# Side-chain swaps in a nanobody against a Prauserella repeat protein

The target was a putative repeat protein of the TIGR04042 family from Prauserella, possibly a single domain of it.

Target sequence: MPEVYFHVRWPDGVSRRFYSPSTVIEEHLRTGGRYRIGDFLERTRAALVVASERVAAVHGFPCGRAAATVVALDDLATDLPADAAVLVERFDR

Starting nanobody, numbered sequentially along the chain: QVQLVESGGGLVQAGGSLRLSCAASGSISITSIRGWYRQAPGKQRELVAAIYFLDVTKYADSVKGRFTLSRDNAKNTVYLQMNSLKPEDTAVYYCNVNRHSGYWGQGTQVTVSS

This is the structural model for those sequences.
């Protein structure tokens, strides 16, 4: 499964690049999509668990980088209010 | 359908220990993160400890070395062992799957007297 990176603009205006071990994330997020932070975290967690499971099916061990992405997203969201939103800008390889 | 139930709070003297439980009833998504959060009067709710998929754990700096997460998959329960308790640990403790949830239960009160 090809790796992909997704670019997300945070409410502070800063764009950040996040890792996914597979293109499954593109099934959960859309380019130009704006998501409330809770919905965004839920979508990304679901996608990254699936992506890690697919890596394990192919390589015999799950992708720890996928878990690191979930932790990083959770950390960056720590001080955001429940109604904050993020913008998915693009995907690249 | 799915509920997370906190228990194990109480009154304890400084230096004492408590173990909090977060039991899930019903189906819980494998994407769920089980996090313990606390809120003291007049303060914002803060993350205390969380367990992510692949058993990655995170602790607030103020509790590292004193608090320990563990999981009992057979009981679908996450435990927070709190040792060397300080008056500053006094708060309502909540278990949730998302720090940005619009839904928070009643929590369990922990009170540490000096």
């Amino acid at each position: 499964m090809p790796e992909v990176y997704f670019h997300v603009r945070w409410p502070d205006g800063v764009s950040r690049r996040f890792y996914s071990p597979s293109t499954v994330i593109e099934e959960h997020l859309r380019t130009g999509g704006r998501y409330r932070i809770g919905d965004f975290l839920e979508r990304t967690r679901a996608a990254l668990v699936v992506a890690s499971e697919r890596v394990a099916a192919v390589h015999g061990f799950p992708c720890g980088r996928a878990a690191a992405t979930v932790v990083a997203l959770d950390d960056l969201a720590t001080d955001l209010p429940a109604d904050a939103a993020v913008l998915v800008e693009r995907f690249d390889r | 359908q799915v509920q997370l139930v906190e228990s194990g709070g109480g009154l304890v003297q400084a230096g004492g220990s408590l173990r909090l439980s977060c039991a899930a009833s019903g189906s819980i998504s494998i994407t769920s993160i089980r996090g313990w959060y606390r809120q003291a009067p007049g303060k914002q709710r803060e993350l205390v400890a969380a367990i992510y998929f692949l058993d990655v754990t995170k602790y607030a700096d103020s509790v590292k070395g004193r608090f320990t997460l563990s999981r009992d998959n057979a009981k679908n329960t996450v435990y927070l062992q709190m040792n060397s308790l300080k008056p500053e640990d006094t708060a309502v403790y909540y278990c949730n799957v998302n720090r940005h949830s619009g839904y928070w239960g009643q929590g369990t009160q922990v009170t540490v007297s000096s």

All structures and binding outcomes here are computed predictions rather than measurements.

## L54F

The L54F mutant was flagged for a large predicted loss of affinity. In the starting sequence, the first working design, the binder's L54 in CDR2 rested against P62 in a target loop. With phenylalanine there, the nanobody found no reliable placement. Both side chains are hydrophobic, so the larger, more rigid ring may have been the wrong shape for this spot.

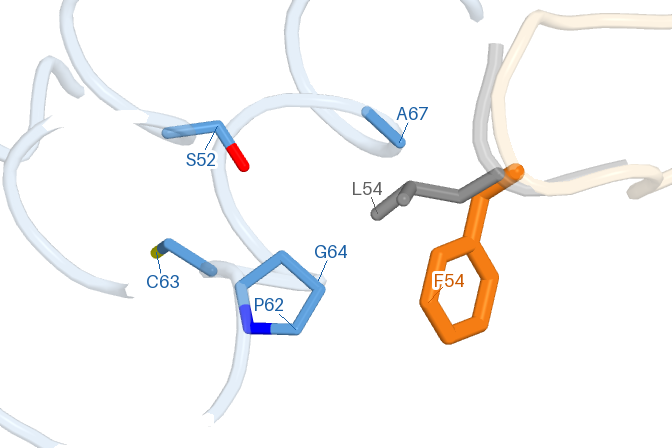
L54F laid onto the earlier pose near target P62, C63 and G64, with the old side chain gray, the new one orange and target residues blue. These views use one predicted model apiece and draw its polar contacts as dashes; the discussion ignores those that don't recur across predictions.

## F53T and L54W

Introducing F53T and L54W was predicted to lower binding sharply. The binder's F53 had covered a hydrophobic patch formed by the target's helical residues V49, A66, A67 and V70. Threonine offered far less nonpolar surface, while tryptophan put another bulky ring at position 54. No dependable complex emerged, and either swap could have been responsible.

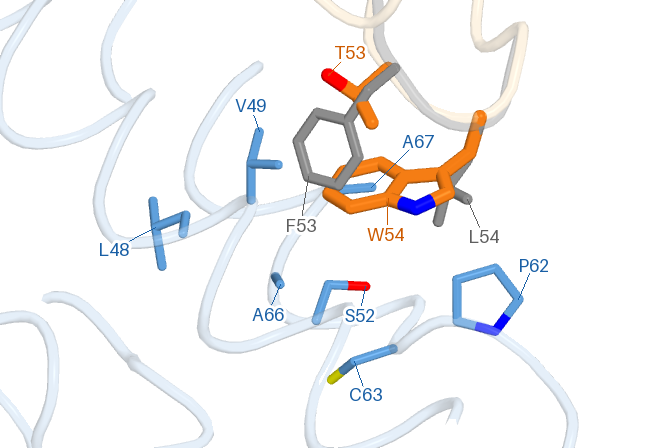
F53T and L54W with target V49, P62, A66 and A67.

## Y52D

The Y52D mutant was predicted to bind far less strongly. In CDR2, the binder's Y52 had lain against target V70, V71 and D74 and hydrogen-bonded to D74. The mutant's position on the target was uncertain. Aspartate plausibly failed twice over, removing the ring that covered the valines and bringing a negative charge toward an acidic residue.

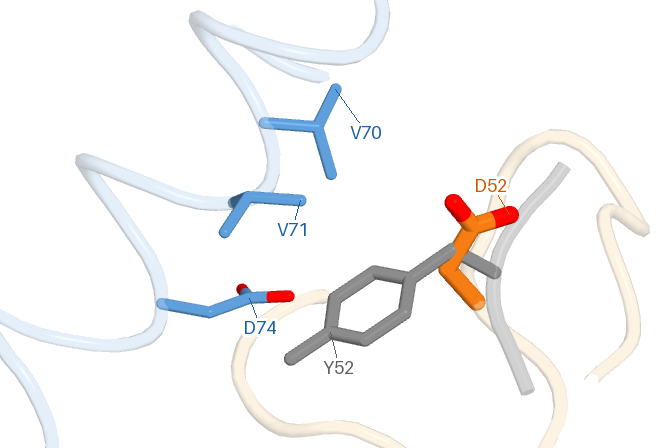
Y52D with target V70, V71 and D74.

## I30W and I33D

For the CDR1 pair I30W and I33D, the computed verdict was neutral. The binder's I30 had made no consistent contact, whereas W30 reached target V49. Binder D33 kept the packing of I33 against target R45 and added a salt bridge to it, but also sat near the like charge of target D74.

Elsewhere, binder N98 gained a hydrogen bond to target R45, and binder S101 met target G38 and bonded to E42. Repulsion may have offset these additions. The working design was unchanged.

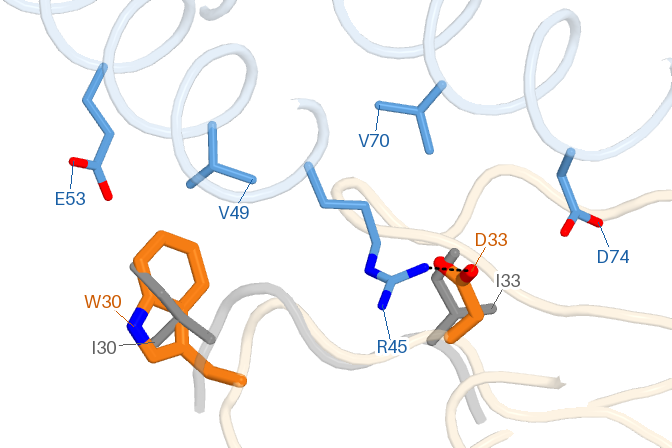
I30W and I33D with target R45, V49 and D74.

## K58F

K58F left the binder's predicted hold much looser than that of the working design. The binder's K58, in CDR2, had formed a salt bridge with target D75, and the mutant could not be placed with confidence. Phenylalanine has no charge to offer a carboxylate, which suggested that this ion pair mattered.

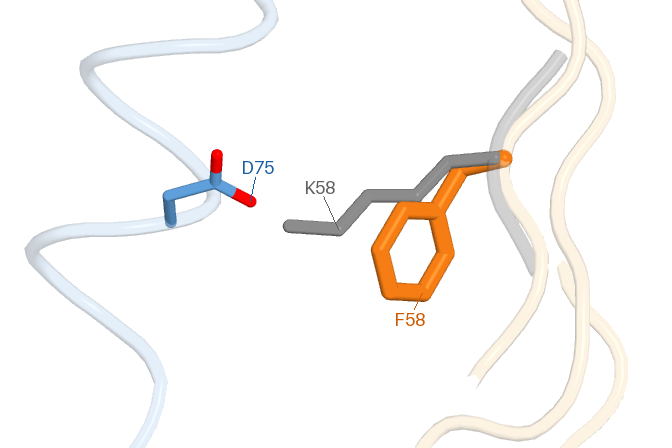
K58F laid onto the earlier pose beside target D75.

## F53D and L54P

Together, F53D and L54P appeared to impair modelled binding severely, and no convincing pose remained. Aspartate put a charge where the binder's F53 had covered nonpolar target residues. Proline replaced the leucine touching target P62 and could also have distorted CDR2. Both were plausible liabilities, but their effects could not be separated.

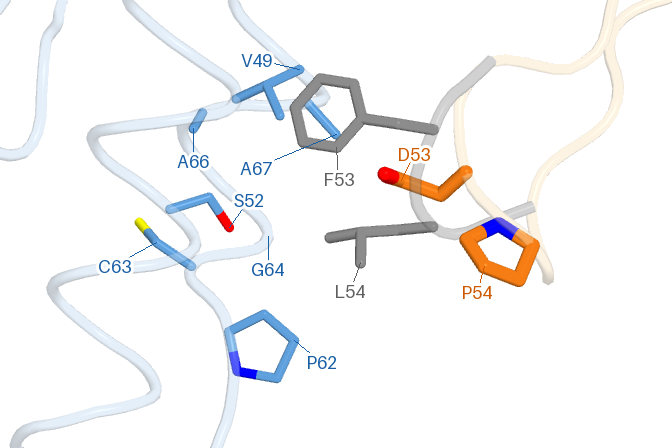
F53D and L54P laid onto the earlier pose near target V49, P62, A66 and A67.

## I33N and V56I

The mutant carrying I33N and V56I was flagged for a predicted affinity gain and became the working design. Where the binder's I33 had pressed against target R45, N33 only grazed R45, V70 and D74. In CDR2, I56 brushed target A67 and V71 as lightly as valine had. Binder S101 gained contact with target G38, while binder Y52 lost its packing against target V70.

A neutral amide may have suited a site between opposite charges, but the contacts did not explain the gain, and neither swap could be credited alone.

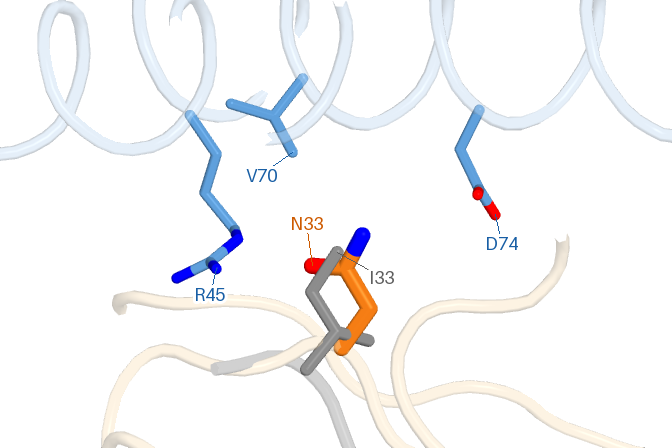
I33N with target R45, V70 and D74.

## R99N and H100R

Introducing R99N and H100R into CDR3 was expected to lower binding greatly. The binder's R99 had formed a salt bridge with target D74, bonded to its backbone and leaned on T78. The shorter N99 made only a hydrogen bond to D74. Binder H100 had nestled against target I37, A77 and L80, bonding to the backbone of A77 and L80, whereas R100 merely skimmed T78.

Binder S101 also lost target G38. New packing of binder T31 on target R45 and binder Y52 on target V70 evidently did not compensate for a CDR3 that had lost much of its grip.

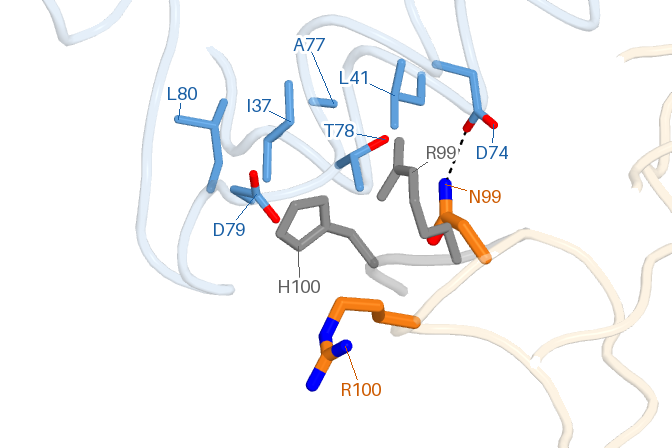
R99N and H100R with target I37, D74, A77, T78 and L80.

## Y52R

The Y52R mutant was expected to bind much more weakly. Binder R52 still touched target V71 and formed a salt bridge with D75, but gave up the tyrosine's packing and hydrogen bond at D74. Binder F53 lost target A66, and binder R99 lost its salt bridge to target D74, although the binder's I30, T31 and N33 gained contacts.

With both charges disfavored at position 52, the likely requirement was tyrosine's combination of a flat ring and a hydroxyl.

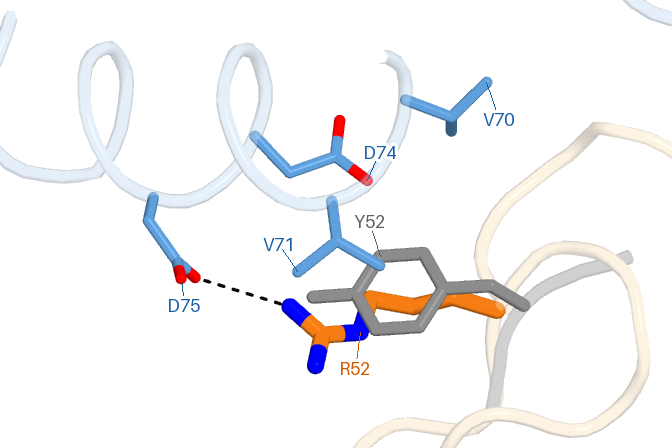
Y52R with target V70, V71, D74 and D75.

## F53M

The computed verdict on F53M was a loss. In the working design, the binder's F53 contacted target V49, S52, A66, A67 and V70. Methionine retained V49, A67 and V70 but no longer reached S52 or A66. A slender, flexible chain apparently covered this patch less well than a ring, even though both were hydrophobic.

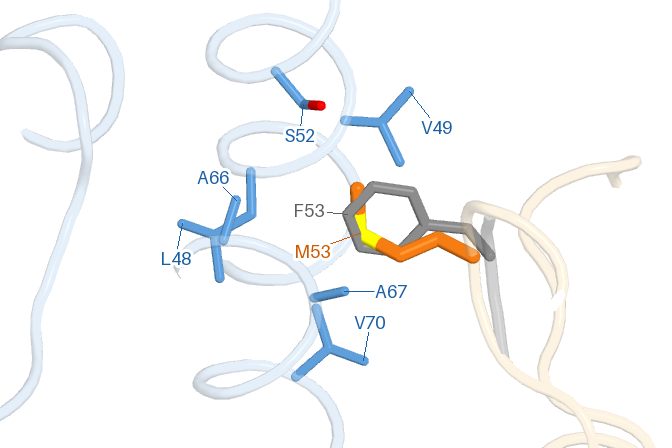
F53M with target V49, S52, A66, A67 and V70.

## F53Y

F53Y left the predicted hold about as it was, and the working design kept phenylalanine. Binder Y53 stayed against target V49, S52 and A67, lost A66 and V70, and hydrogen-bonded to target S52 and E53. Nearby, binder L54 and I56 gained packing on target A67, and I56 on V71 as well. Polar bonds and help from neighbors seemed to balance the lost packing, consistent with a preference for an aromatic ring here.

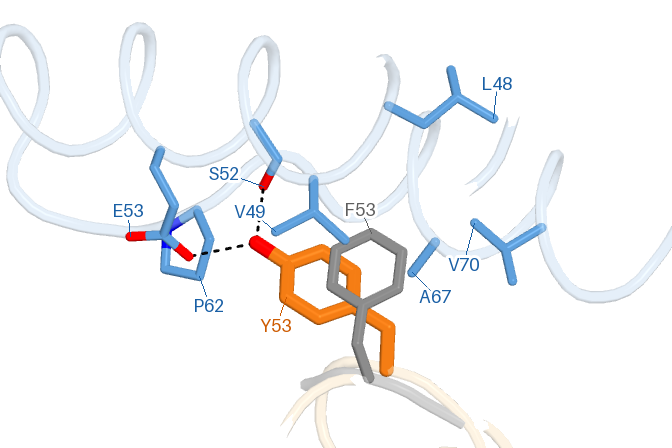
F53Y with target V49, S52, E53, A67 and V70.

## N98Y

N98Y appeared to impair predicted binding badly. The binder's N98, in CDR3, had made only glancing contact with target R45, yet tyrosine left the complex without a trustworthy pose. That light contact did not explain so large an effect. The asparagine may have helped shape the loop, or the ring may have lacked room.

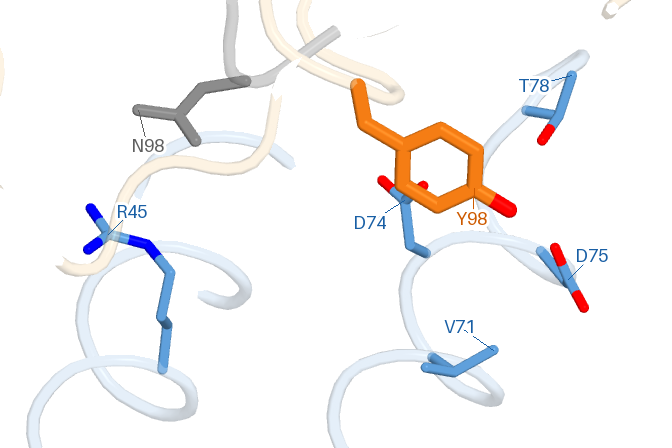
N98Y laid onto the earlier pose near target R45, D74 and T78.

## T31I and K58Y

The combination of T31I and K58Y was flagged for a steep predicted drop in affinity, with no well-defined complex. The binder's T31, in CDR1, had rested on target V49, and isoleucine added bulk while removing its hydroxyl. Tyrosine at binder position 58 removed the charge that paired with target D75. Given the K58F result, this may have been enough, but the effect of T31I remained unknown.

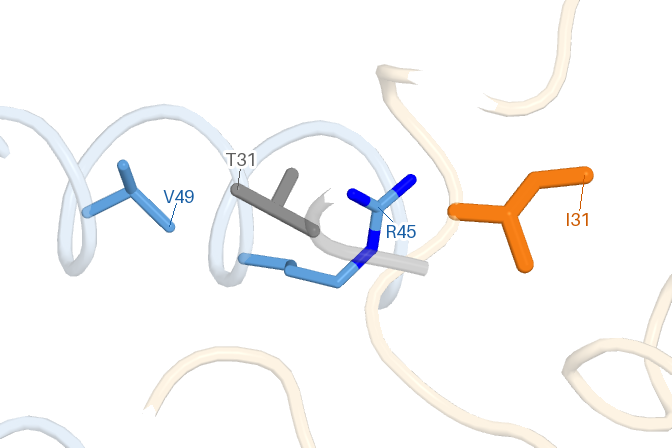
T31I laid onto the earlier pose beside target R45 and V49.

## N33D

Introducing N33D was predicted to lower binding drastically, and the mutant had no settled pose. The binder's N33 had lain just within reach of target R45, V70 and D74. Aspartate is nearly the same size, which pointed to charge, perhaps repulsion from D74. However, D33 had been tolerated alongside W30 and V56 in the binder, so its cost seemed to depend on the surrounding sequence.

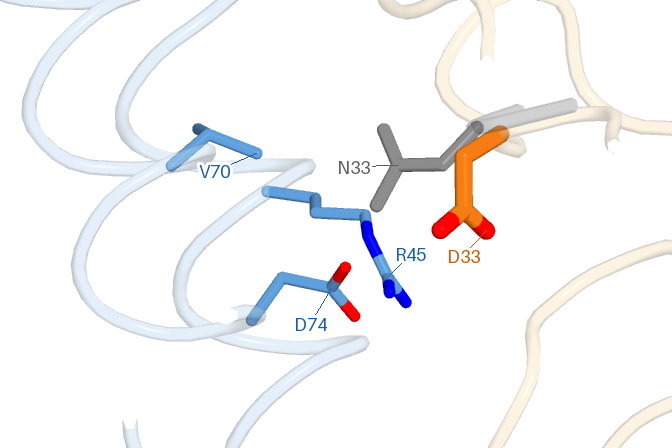
N33D with target R45, V70 and D74.

## H100F

The H100F mutant was predicted to bind more strongly, and it became the working design. Binder F100 gave up histidine's hydrogen bonds to the backbone of target A77 and L80. It kept packing against target I37 and A77, shifted off L80, and reached G38, L41 and A82. Binder I56 also settled against target V71.

This largely nonpolar site apparently valued hydrophobic coverage above hydrogen bonds, a reading that also fitted arginine's failure to occupy it.

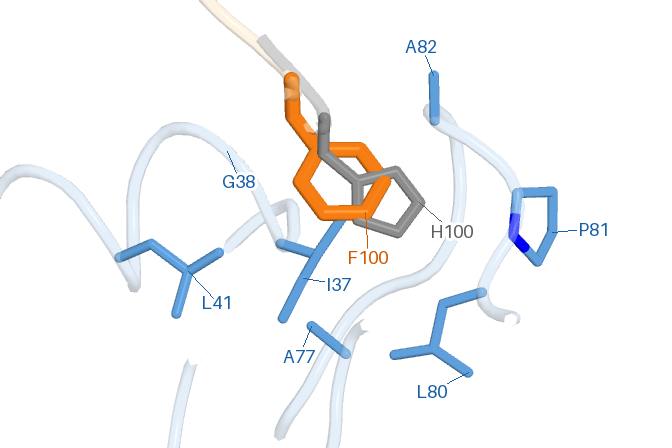
H100F with target I37, G38, L41, A77, L80 and A82.

## I30S and N98D

For I30S with N98D, the computed verdict was a large loss, and no reliable arrangement was found. The binder's I30 had no persistent target contact, and its N98 only brushed target R45. Aspartate might have paired with that arginine, but no benefit appeared. The earlier contacts did not account for the result, and either swap might have altered loop shape.

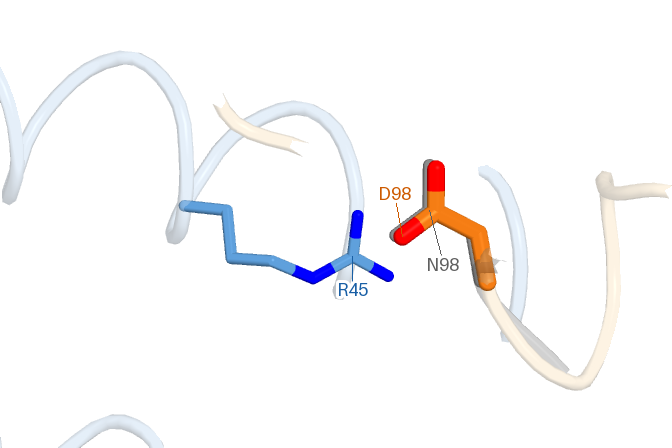
N98D beside target R45.

## R99Q

R99Q left the predicted hold tighter and was carried into the working design. Binder Q99 lost arginine's salt bridge with target D74 but kept the bond to its backbone, hydrogen-bonded to the side chains of D74 and T78, and packed against both. Elsewhere, binder T31 lost a hydrogen bond to target R45, and binder I56 eased away from target V71.

A close polar fit thus seemed to matter more than charge. Asparagine, tried only with H100R, may have been too short to provide it.

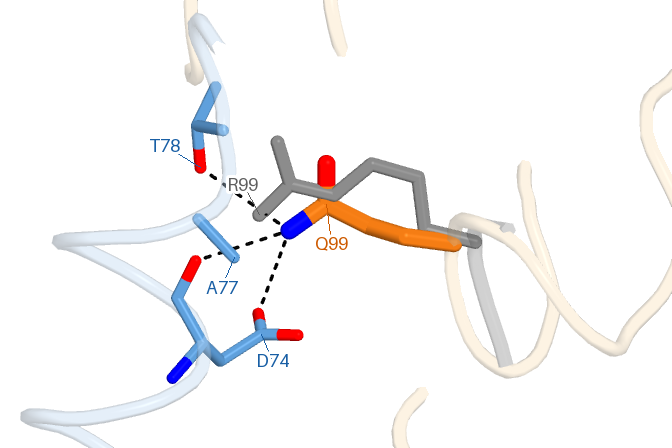
R99Q with target D74, A77 and T78.

## What the predictions favored

The best design carried I33N, V56I, R99Q and H100F. It had a confidently modelled interface and was predicted to bind far better than the starting nanobody.

Final sequence: QVQLVESGGGLVQAGGSLRLSCAASGSISITSNRGWYRQAPGKQRELVAAIYFLDITKYADSVKGRFTLSRDNAKNTVYLQMNSLKPEDTAVYYCNVNQFSGYWGQGTQVTVSS

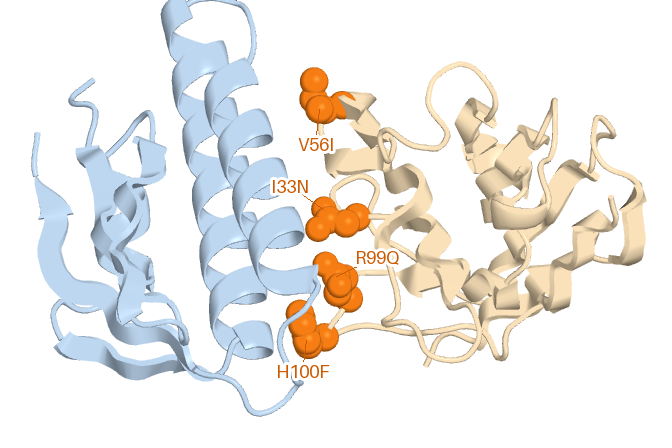
The final complex, with the target pale blue, the binder pale orange and side chains that differ from the start as orange spheres.

The predictions favored aromatic rings on the target's nonpolar patches. Binder position 53 suited phenylalanine or tyrosine over the area around target V49 and A67, and position 100 suited phenylalanine among target I37, L41, A77, L80 and A82. Beside target P62, no replacement tried improved on binder L54.

Along the target's acidic helix, the preferred binder residues were tyrosine at 52 against V71 and D74, lysine at 58 paired with D75, and glutamine at 99 bonded to D74 and T78. Small, neutral polar residues completed the final interface, with binder T31 (through its backbone) and N98 bonding to target R45, and binder S101 to target E42. N33 and I56 were favored as a pair.

The swaps to avoid, by these predictions, were charged residues at binder position 52, nonaromatic residues at 53, bulky rings at 54, 58 or 98, and aspartate at 33 without supporting changes. A new salt bridge alone was no assurance of stronger predicted binding, and the favored design instead combined broad nonpolar coverage with well-placed polar contacts.